Q: The target is the DUF3284 domain-containing protein from Dubosiella newyorkensis.

Target sequence: MKTTIKLHMRAQELFKIMKDSLIQEVENANLKHFDPKQIGKGFSYTKKSKNRNVQVRIDAWKENQEYKATFTSGKDAIQITYLIREIDAQTIEVTYIHDVLNAPKLTQRWMEKKALKQAERMLKAVESSAIQR

Starting nanobody: QVQLVESGGGLVQAGGSLRLSCAASGRLLSLYVFAWFRQAPGKEREFVAAVGPDGGTNYADSVKGRFTISRDNAKNTVFLQMNSLKPEDTAVYYCAAEFLLITPPFSDDLDYWGQGTQVTVSS

Structure prediction before any mutation:
Amino acid sequence: MKTTIKLHMRAQELFKIMKDSLIQEVENANLKHFDPKQIGKGFSYTKKSKNRNVQVRIDAWKENQEYKATFTSGKDAIQITYLIREIDAQTIEVTYIHDVLNAPKLTQRWMEKKALKQAERMLKAVESSAIQR
Amino acid sequence: QVQLVESGGGLVQAGGSLRLSCAASGRLLSLYVFAWFRQAPGKEREFVAAVGPDGGTNYADSVKGRFTISRDNAKNTVFLQMNSLKPEDTAVYYCAAEFLLITPPFSDDLDYWGQGTQVTVSS
Repeated sequence: MKTTIKLHMRAQELFKIMKDSLIQEVENANLKHFDPKQIGKGFSYTKKSKNRNVQVRIDAWKENQEYKATFTSGKDAIQITYLIREIDAQTIEVTYIHDVLNAPKLTQRWMEKKALKQAERMLKAVESSAIQR
Repeated sequence: QVQLVESGGGLVQAGGSLRLSCAASGRLLSLYVFAWFRQAPGKEREFVAAVGPDGGTNYADSVKGRFTISRDNAKNTVFLQMNSLKPEDTAVYYCAAEFLLITPPFSDDLDYWGQGTQVTVSS
């Protein structure tokens, strides 16, 4: 499922926040040997959680345009996509795509709807935190 | 890097109240989900409560109606108000955080943890 919203911010502002957050997450997972230049298609790392590991694979990483990644834990798999399109100098359109890969279609639709609302809330929060707002 | 420091634990009688605090430091903290977990001796760590960037909350069934999670973004502090405490609430309580913009929600998928604070409820 997907949702598209307009944000009053620049594409590089959003992507910088996403990049900085990913760097922090990877450093927490792989503390000593990570170089941020390694981020790109095919890059992967493992997040450890209470009862299981989450495998993270970057499927697309296009500066100011696209972030796509797959998160796998046991037999559960989720792929997310952010597509960023510039509308004008201060406005972007962001499409968030949330794909639950390993659930029954009815359960998948329910999980995706909740995830879309969460993504919209996060994007609005990022917009509100920007200085240019 | 996000760092989390819990405080406010202690000894309290059953039926009493206690307020835990979690001081957070780092960048973009207003965008994080914060949560409390607890671990009793000999048991696995379990979810207690979470609060999202917009103030939305979620609680474990065992604490619903008794515990309240909140956050103060100006002070980068997360609170857990614990009322009607029971001996089974005795545990080490951990503050945890996750930035959910780049990571889809998993109930047990938080990246940053504090050191914990002990809560002991006597009968």

A: All structures here are computed, so every effect on binding is a prediction rather than a measurement.

Q: What does Pro53Met + Leu101Val do to the nanobody?

A: Pro53, in CDR2, rests against target Met122 and Ala125. Leu101, in CDR3, touches target Met18, Tyr82, Met122 and Val126, with a backbone hydrogen bond to Tyr82. The predicted effect is negative, and no reliable binding arrangement emerges. Valine may be too short for that hydrophobic patch, though either substitution could be responsible.

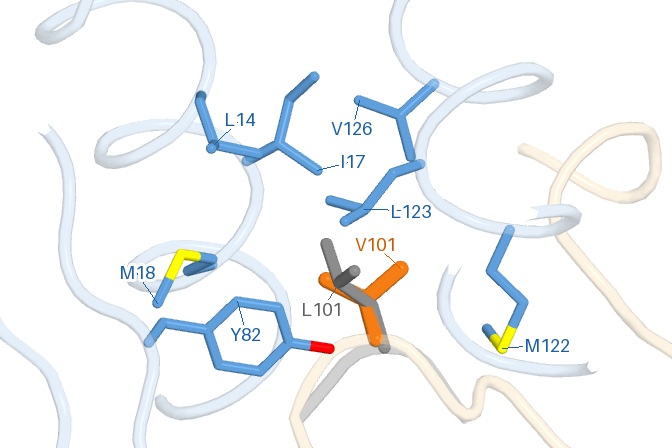
Leu101Val near target Met18, Tyr82 and Met122, with the old side chain gray, the new one orange and target residues blue. Each close-up shows one of several predicted models, with close polar atoms joined by dashes; only those that persist from model to model count as bonds in the text.

Q: How about Leu31Asp + Ile102Gly?

A: Leu31, in CDR1, contacts target Ala125 and Val126. Ile102, in CDR3, sits among target Met18, Ser21, Leu22 and Tyr67, its backbone hydrogen-bonded to Tyr67. Predicted affinity falls, and the nanobody's placement becomes uncertain. Both substitutions remove hydrophobic side chains, plausibly leaving those target surfaces uncovered.

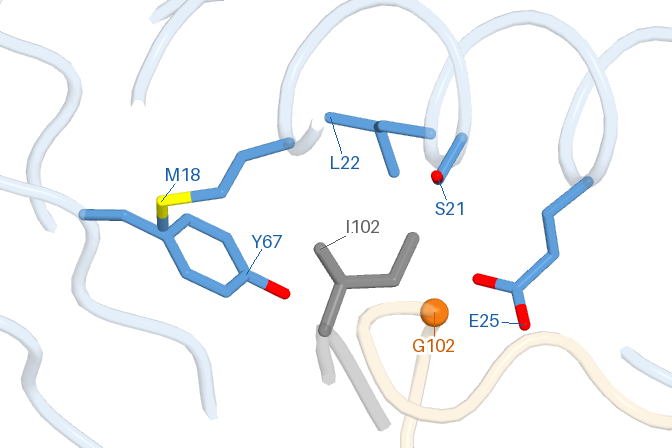
Ile102Gly, overlaid on the earlier pose, beside target Met18, Leu22 and Tyr67.

Q: And Tyr32Leu + Thr103Val?

A: Tyr32, in CDR1, hydrogen-bonds to target Gln24, while Thr103, in CDR3, leans on target Phe71. This variant is less likely to bind, by the model, which cannot place it with confidence. Leucine lacks tyrosine's hydroxyl, which may matter, but this round does not separate the two substitutions.

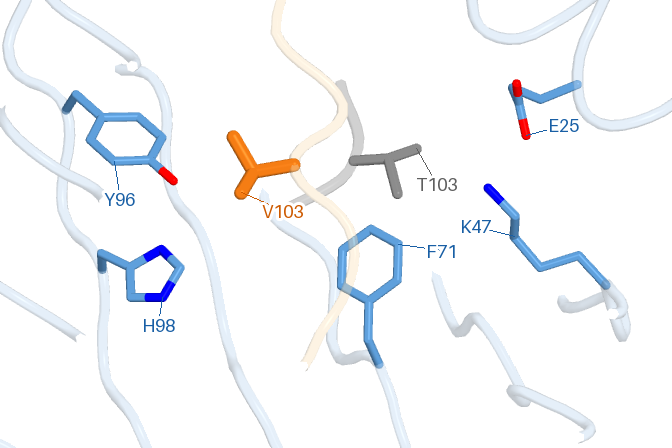
Thr103Val with target Glu25, Lys47 and Phe71.

Q: What happens with Phe106Asn?

A: This CDR3 phenylalanine lies against target Phe71 and Ile78. Predicted affinity is about unchanged, so the starting nanobody stays the best design so far. Asn106 only grazes target Ala115 and Gln118, suggesting that the aromatic ring is dispensable.

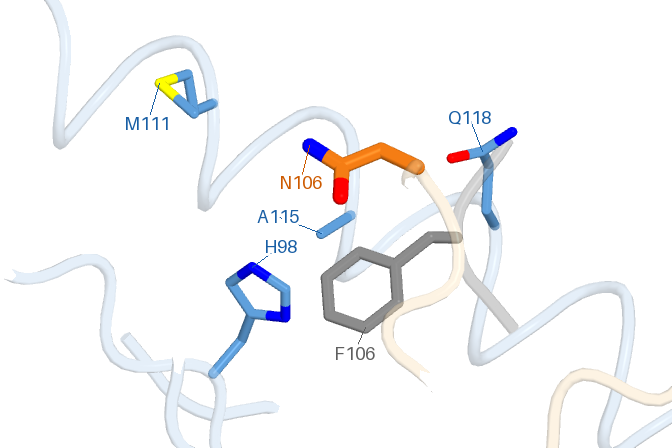
Phe106Asn near target Ala115 and Gln118, with the old binder overlaid on the new pose.

Q: What about Leu100Ile + Pro104Tyr?

A: Both are in CDR3. Leu100 brushes target Gln118 and Met122, and Pro104 nestles against target Phe71, Ile78 and Ile80. The pair is predicted to diminish binding, with no dependable pose. Tyrosine may be too bulky there, or the loop may need proline's rigidity, although neither substitution is isolated.

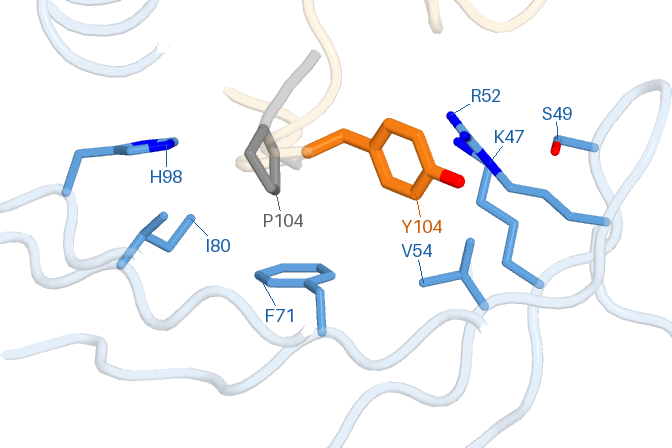
Pro104Tyr among target Val54, Phe71 and Ile80.

Q: And Leu100Ile + Phe106Ile?

A: Leu100 again starts in light contact with target Gln118 and Met122, and Phe106 against target Phe71 and Ile78. The predicted effect is roughly neutral, and neither substitution is kept. Ile100 settles more firmly against the same two residues, while Ile106 has no consistent partner. This points toward Pro104Tyr as the previous round's problem.

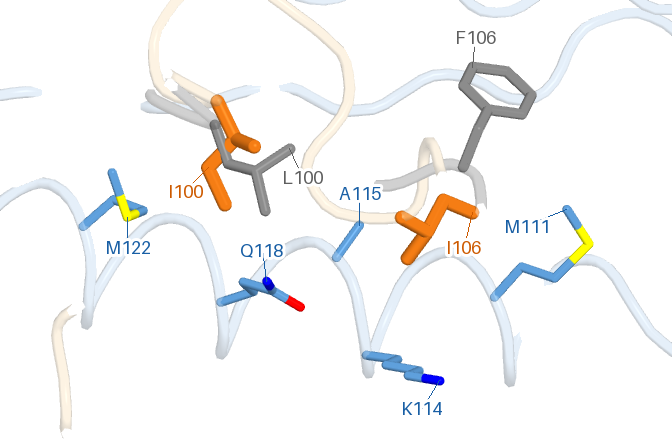
Leu100Ile + Phe106Ile near target Ala115, Gln118 and Met122, with the old binder overlaid on the new pose.

Q: What does Pro104Leu do alone?

A: It replaces the proline lying on the target's strand residues Phe71, Ile78 and Ile80. The nanobody is predicted to bind more weakly and has no convincing pose. Hydrophobicity alone seems insufficient: proline's compact ring and restricted backbone probably shape the loop in a way that leucine and tyrosine cannot.

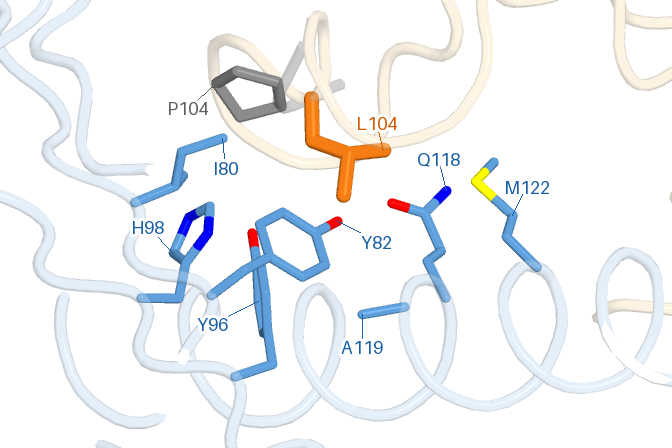
Pro104Leu near target Ile80, Tyr82 and Tyr96.

Q: How does Ile102Gln + Tyr112Arg fare?

A: Ile102 occupies the patch formed by target Met18, Ser21, Leu22 and Tyr67. Tyr112, in CDR3, hydrogen-bonds to target Gln24 and touches Asn28. Predicted affinity falls, leaving no trustworthy contacts to inspect. A polar amide may suit that largely nonpolar patch poorly, but the arginine could also contribute.

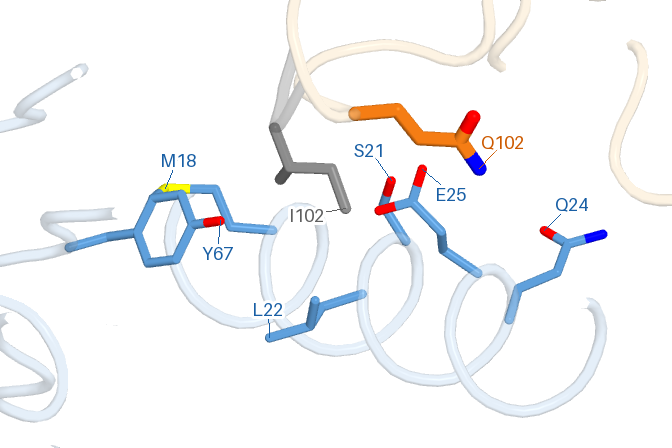
Ile102Gln beside target Met18, Leu22 and Tyr67.

Q: What about Thr103Val by itself?

A: Thr103 touches target Phe71. This substitution is predicted to boost binding, and the variant becomes the best design so far. Val103 keeps Phe71 and adds target Glu25, while binder Asp109 and Tyr112 gain packing against target Ser49 and Gln24, respectively. Exchanging a hydroxyl for a methyl preserves the shape and probably suits the aromatic neighbor better. It also implicates Tyr32Leu in the earlier pairing.

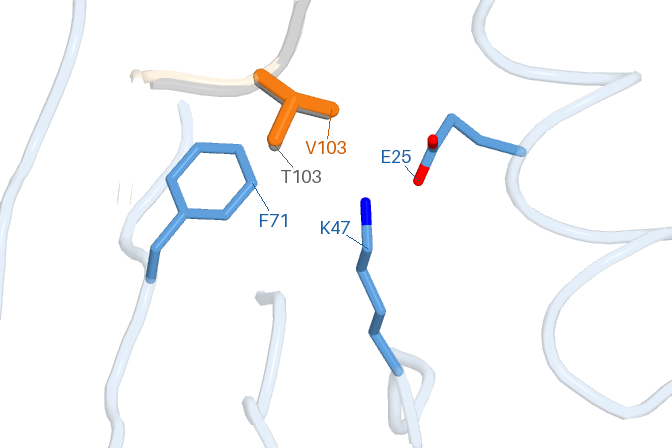
Thr103Val beside target Glu25, Lys47 and Phe71.

Q: With Val103 in place, what does Leu100Asn + Ser107Phe do?

A: Leu100 now contacts target Gln118, and Ser107, also in CDR3, hydrogen-bonds to target Arg52. The model rates this variant less likely to bind and finds no reliable placement. Losing either leucine's nonpolar surface or serine's hydrogen bond could explain that.

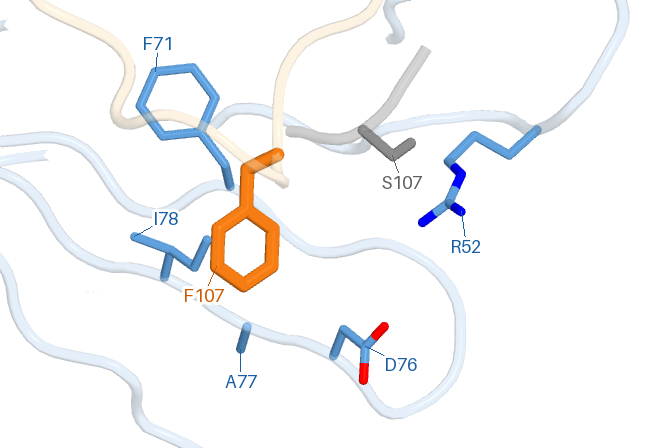
Ser107Phe, overlaid on the earlier pose, near target Arg52, Phe71 and Ile78.

Q: And Ile102Val?

A: Ile102 here touches target Met18, Ser21, Leu22, Glu25 and Tyr67, retaining its backbone bond to Tyr67. The predicted effect is negative, and the pose is uncertain. Valine is one carbon smaller and may fill the site less well in this particular design, but there are no dependable contacts to confirm it.

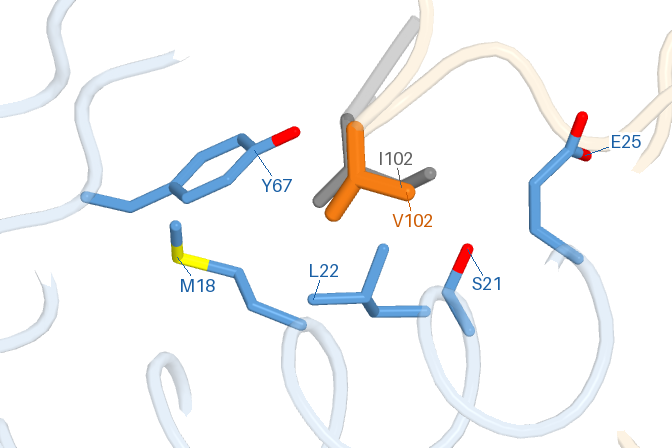
Ile102Val with target Met18, Ser21, Leu22 and Tyr67.

Q: What comes of Phe99Ile + Asp111Tyr?

A: In CDR3, Phe99 lies against target Ile17, Ser21 and Met122. Asp111 forms a salt bridge with target Lys47 but sits near the target's negatively charged Glu25. Predicted affinity rises sharply, making this the best design so far.

The nanobody shifts: Ile99 meets target Ser21, Gln24 and Glu25, and Tyr111 makes no lasting contact. Binder Arg27 gains a backbone hydrogen bond to target Gln24 and a salt bridge with Glu27, and binder Leu28 also reaches Gln24. Binder Leu31 leaves target Ala125 and Val126, and binder Arg45 leaves target Lys50. Relieving charge repulsion and shrinking residue 99 may allow a better fit, though neither substitution can take the credit alone.

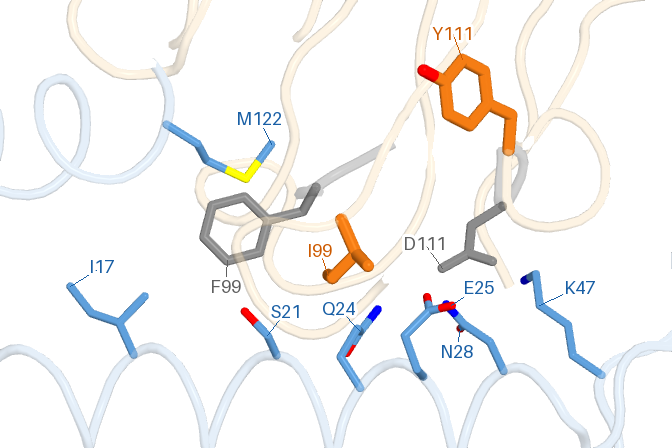
Phe99Ile + Asp111Tyr with target Ser21, Gln24, Glu25 and Lys47.

Q: On that design, what about Pro53Tyr + Leu110Tyr?

A: Pro53 now just skims target Ser129, while Leu110, in CDR3, fits against target Lys47, Val54 and Phe71. The variant is predicted to bind more weakly. Tyr53 finds no stable partner, and Tyr110 keeps Val54 and Phe71 but loses Lys47, although binder Asp109 gains contact with Val54. Leucine may fit that surface better, or CDR2 may depend on its proline.

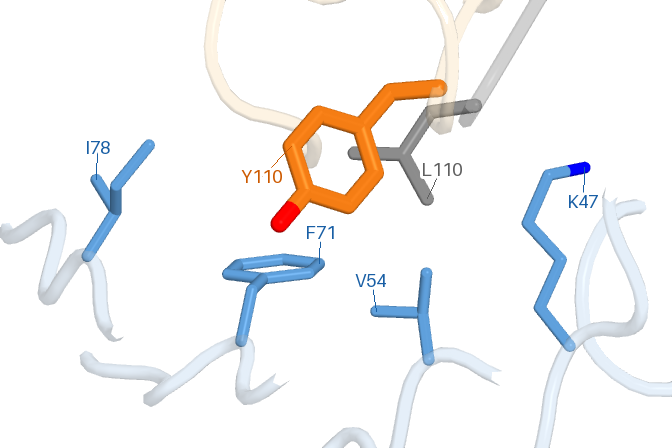
Leu110Tyr near target Lys47, Val54 and Phe71.

Q: How does Ile102Val + Phe106Glu turn out?

A: Ile102 still contacts target Met18, Ser21, Leu22, Glu25 and Tyr67, and Phe106 now lies against target Lys114 and Gln118. The predicted effect is positive, and both substitutions join the best design so far.

Val102 keeps the backbone bond and every partner but Glu25, which binder Val103 picks up. Glu106 stays against Lys114 and Gln118. Binder Glu98 gains a hydrogen bond to target Gln118 and binder Pro105 reaches target Tyr96, while target Gln24 loses its hydrogen bonds to binder Arg27 and Tyr32 and its contact with Leu28. Glutamate may suit the nearby lysine, though no salt bridge appears. Since Ile102Val alone was unfavorable earlier, its effect may depend on the shifted pose or be outweighed by Glu106.

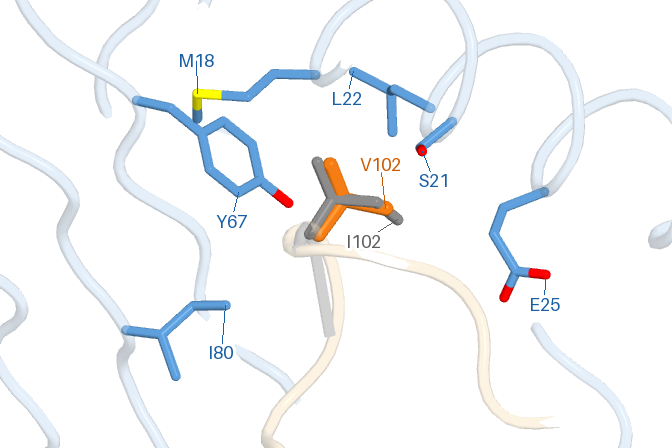
Ile102Val among target Met18, Leu22, Glu25 and Tyr67.

Q: What does Pro105Asp + Ser107Phe do from there?

A: Pro105, in CDR3, is tucked against target Tyr96, Ala115, Gln118 and Ala119, whereas Ser107 has no regular partner. Predicted affinity falls steeply. The pose moves, and Asp105 merely brushes target Lys114. Phe107 contacts target Arg52, Val54, Phe71, Ser73 and Ile78, with a backbone hydrogen bond to Lys47, but binder Leu31 and Asp54 lose contacts on the target's helices. The new packing apparently cannot make up for what is disrupted.

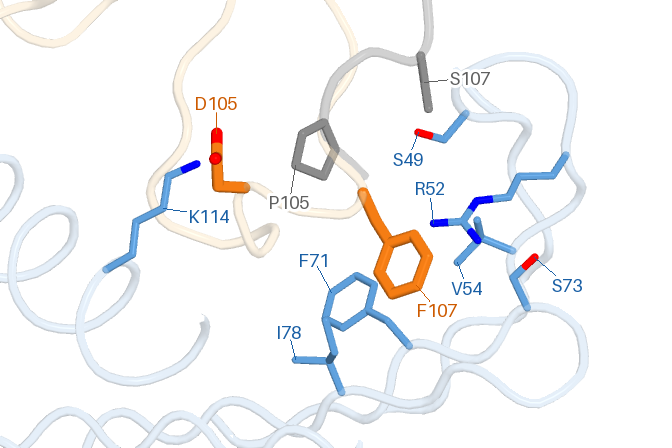
Pro105Asp + Ser107Phe near target Arg52, Phe71 and Lys114, with the old binder overlaid on the new pose.

Q: And Pro105Asp alone?

A: The proline starts in the same niche of target Tyr96, Ala115, Gln118 and Ala119. Replacing it is predicted to diminish binding greatly. Asp105 retains only Gln118, and binder Leu31 and Tyr32 lose their packing against target Gln24. Binder Glu98 gains a salt bridge with target Lys47 but approaches the like-charged Glu25. This substitution is enough for a large loss, probably because it puts a charge in a mostly nonpolar niche and loosens the loop.

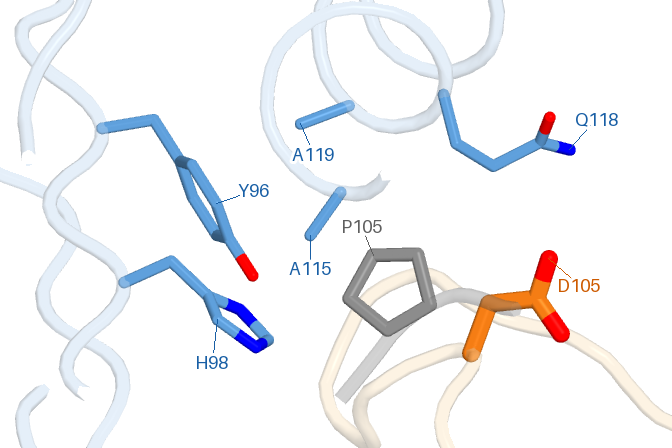
Pro105Asp beside target Tyr96, Ala115, Gln118 and Ala119.

Q: Which design is best overall?

A: The one carrying Phe99Ile + Ile102Val + Thr103Val + Phe106Glu + Asp111Tyr. It is predicted to bind far more tightly than the starting nanobody, with a confidently modeled interface.

Final sequence: QVQLVESGGGLVQAGGSLRLSCAASGRLLSLYVFAWFRQAPGKEREFVAAVGPDGGTNYADSVKGRFTISRDNAKNTVFLQMNSLKPEDTAVYYCAAEILLVVPPESDDLYYWGQGTQVTVSS

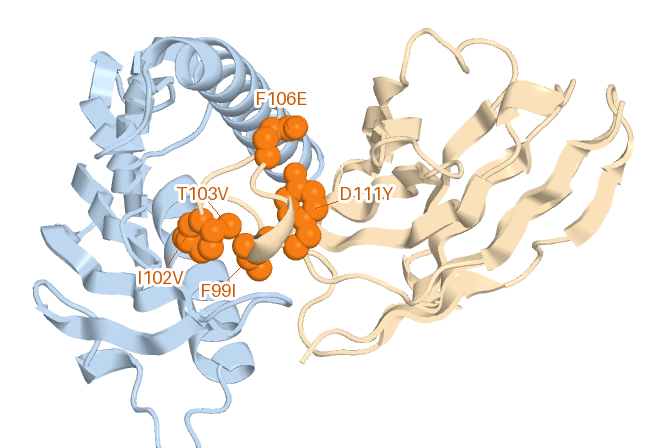
The whole final complex, with the target pale blue, the binder pale orange and side chains that differ from the start as orange spheres.

Q: So what does this target want from a binder?

A: The predictions favor a hydrophobic CDR3 stretch, from 99 to 105, spanning the target's helices and strands. Binder Leu101 and Val102 cover the area around target Met18, with backbone hydrogen bonds to Tyr82 and Tyr67, respectively. Valine is preferred over threonine at binder position 103, beside target Phe71, and prolines are favored at 104 and 105. Binder Leu110 covers target Lys47 and Val54, while binder Tyr32 meets target Gln24 and Asn28.

Binder position 106 accepts varied side chains, including glutamate near target Lys114. Isoleucine at 99 and an uncharged tyrosine at 111 are favored as a pair. The predictions argue against replacing either of those CDR3 prolines and, less directly because the evidence comes from paired substitutions, against shortening Leu101, putting glycine or a polar residue at 102, or placing an acidic side chain close to target Glu25.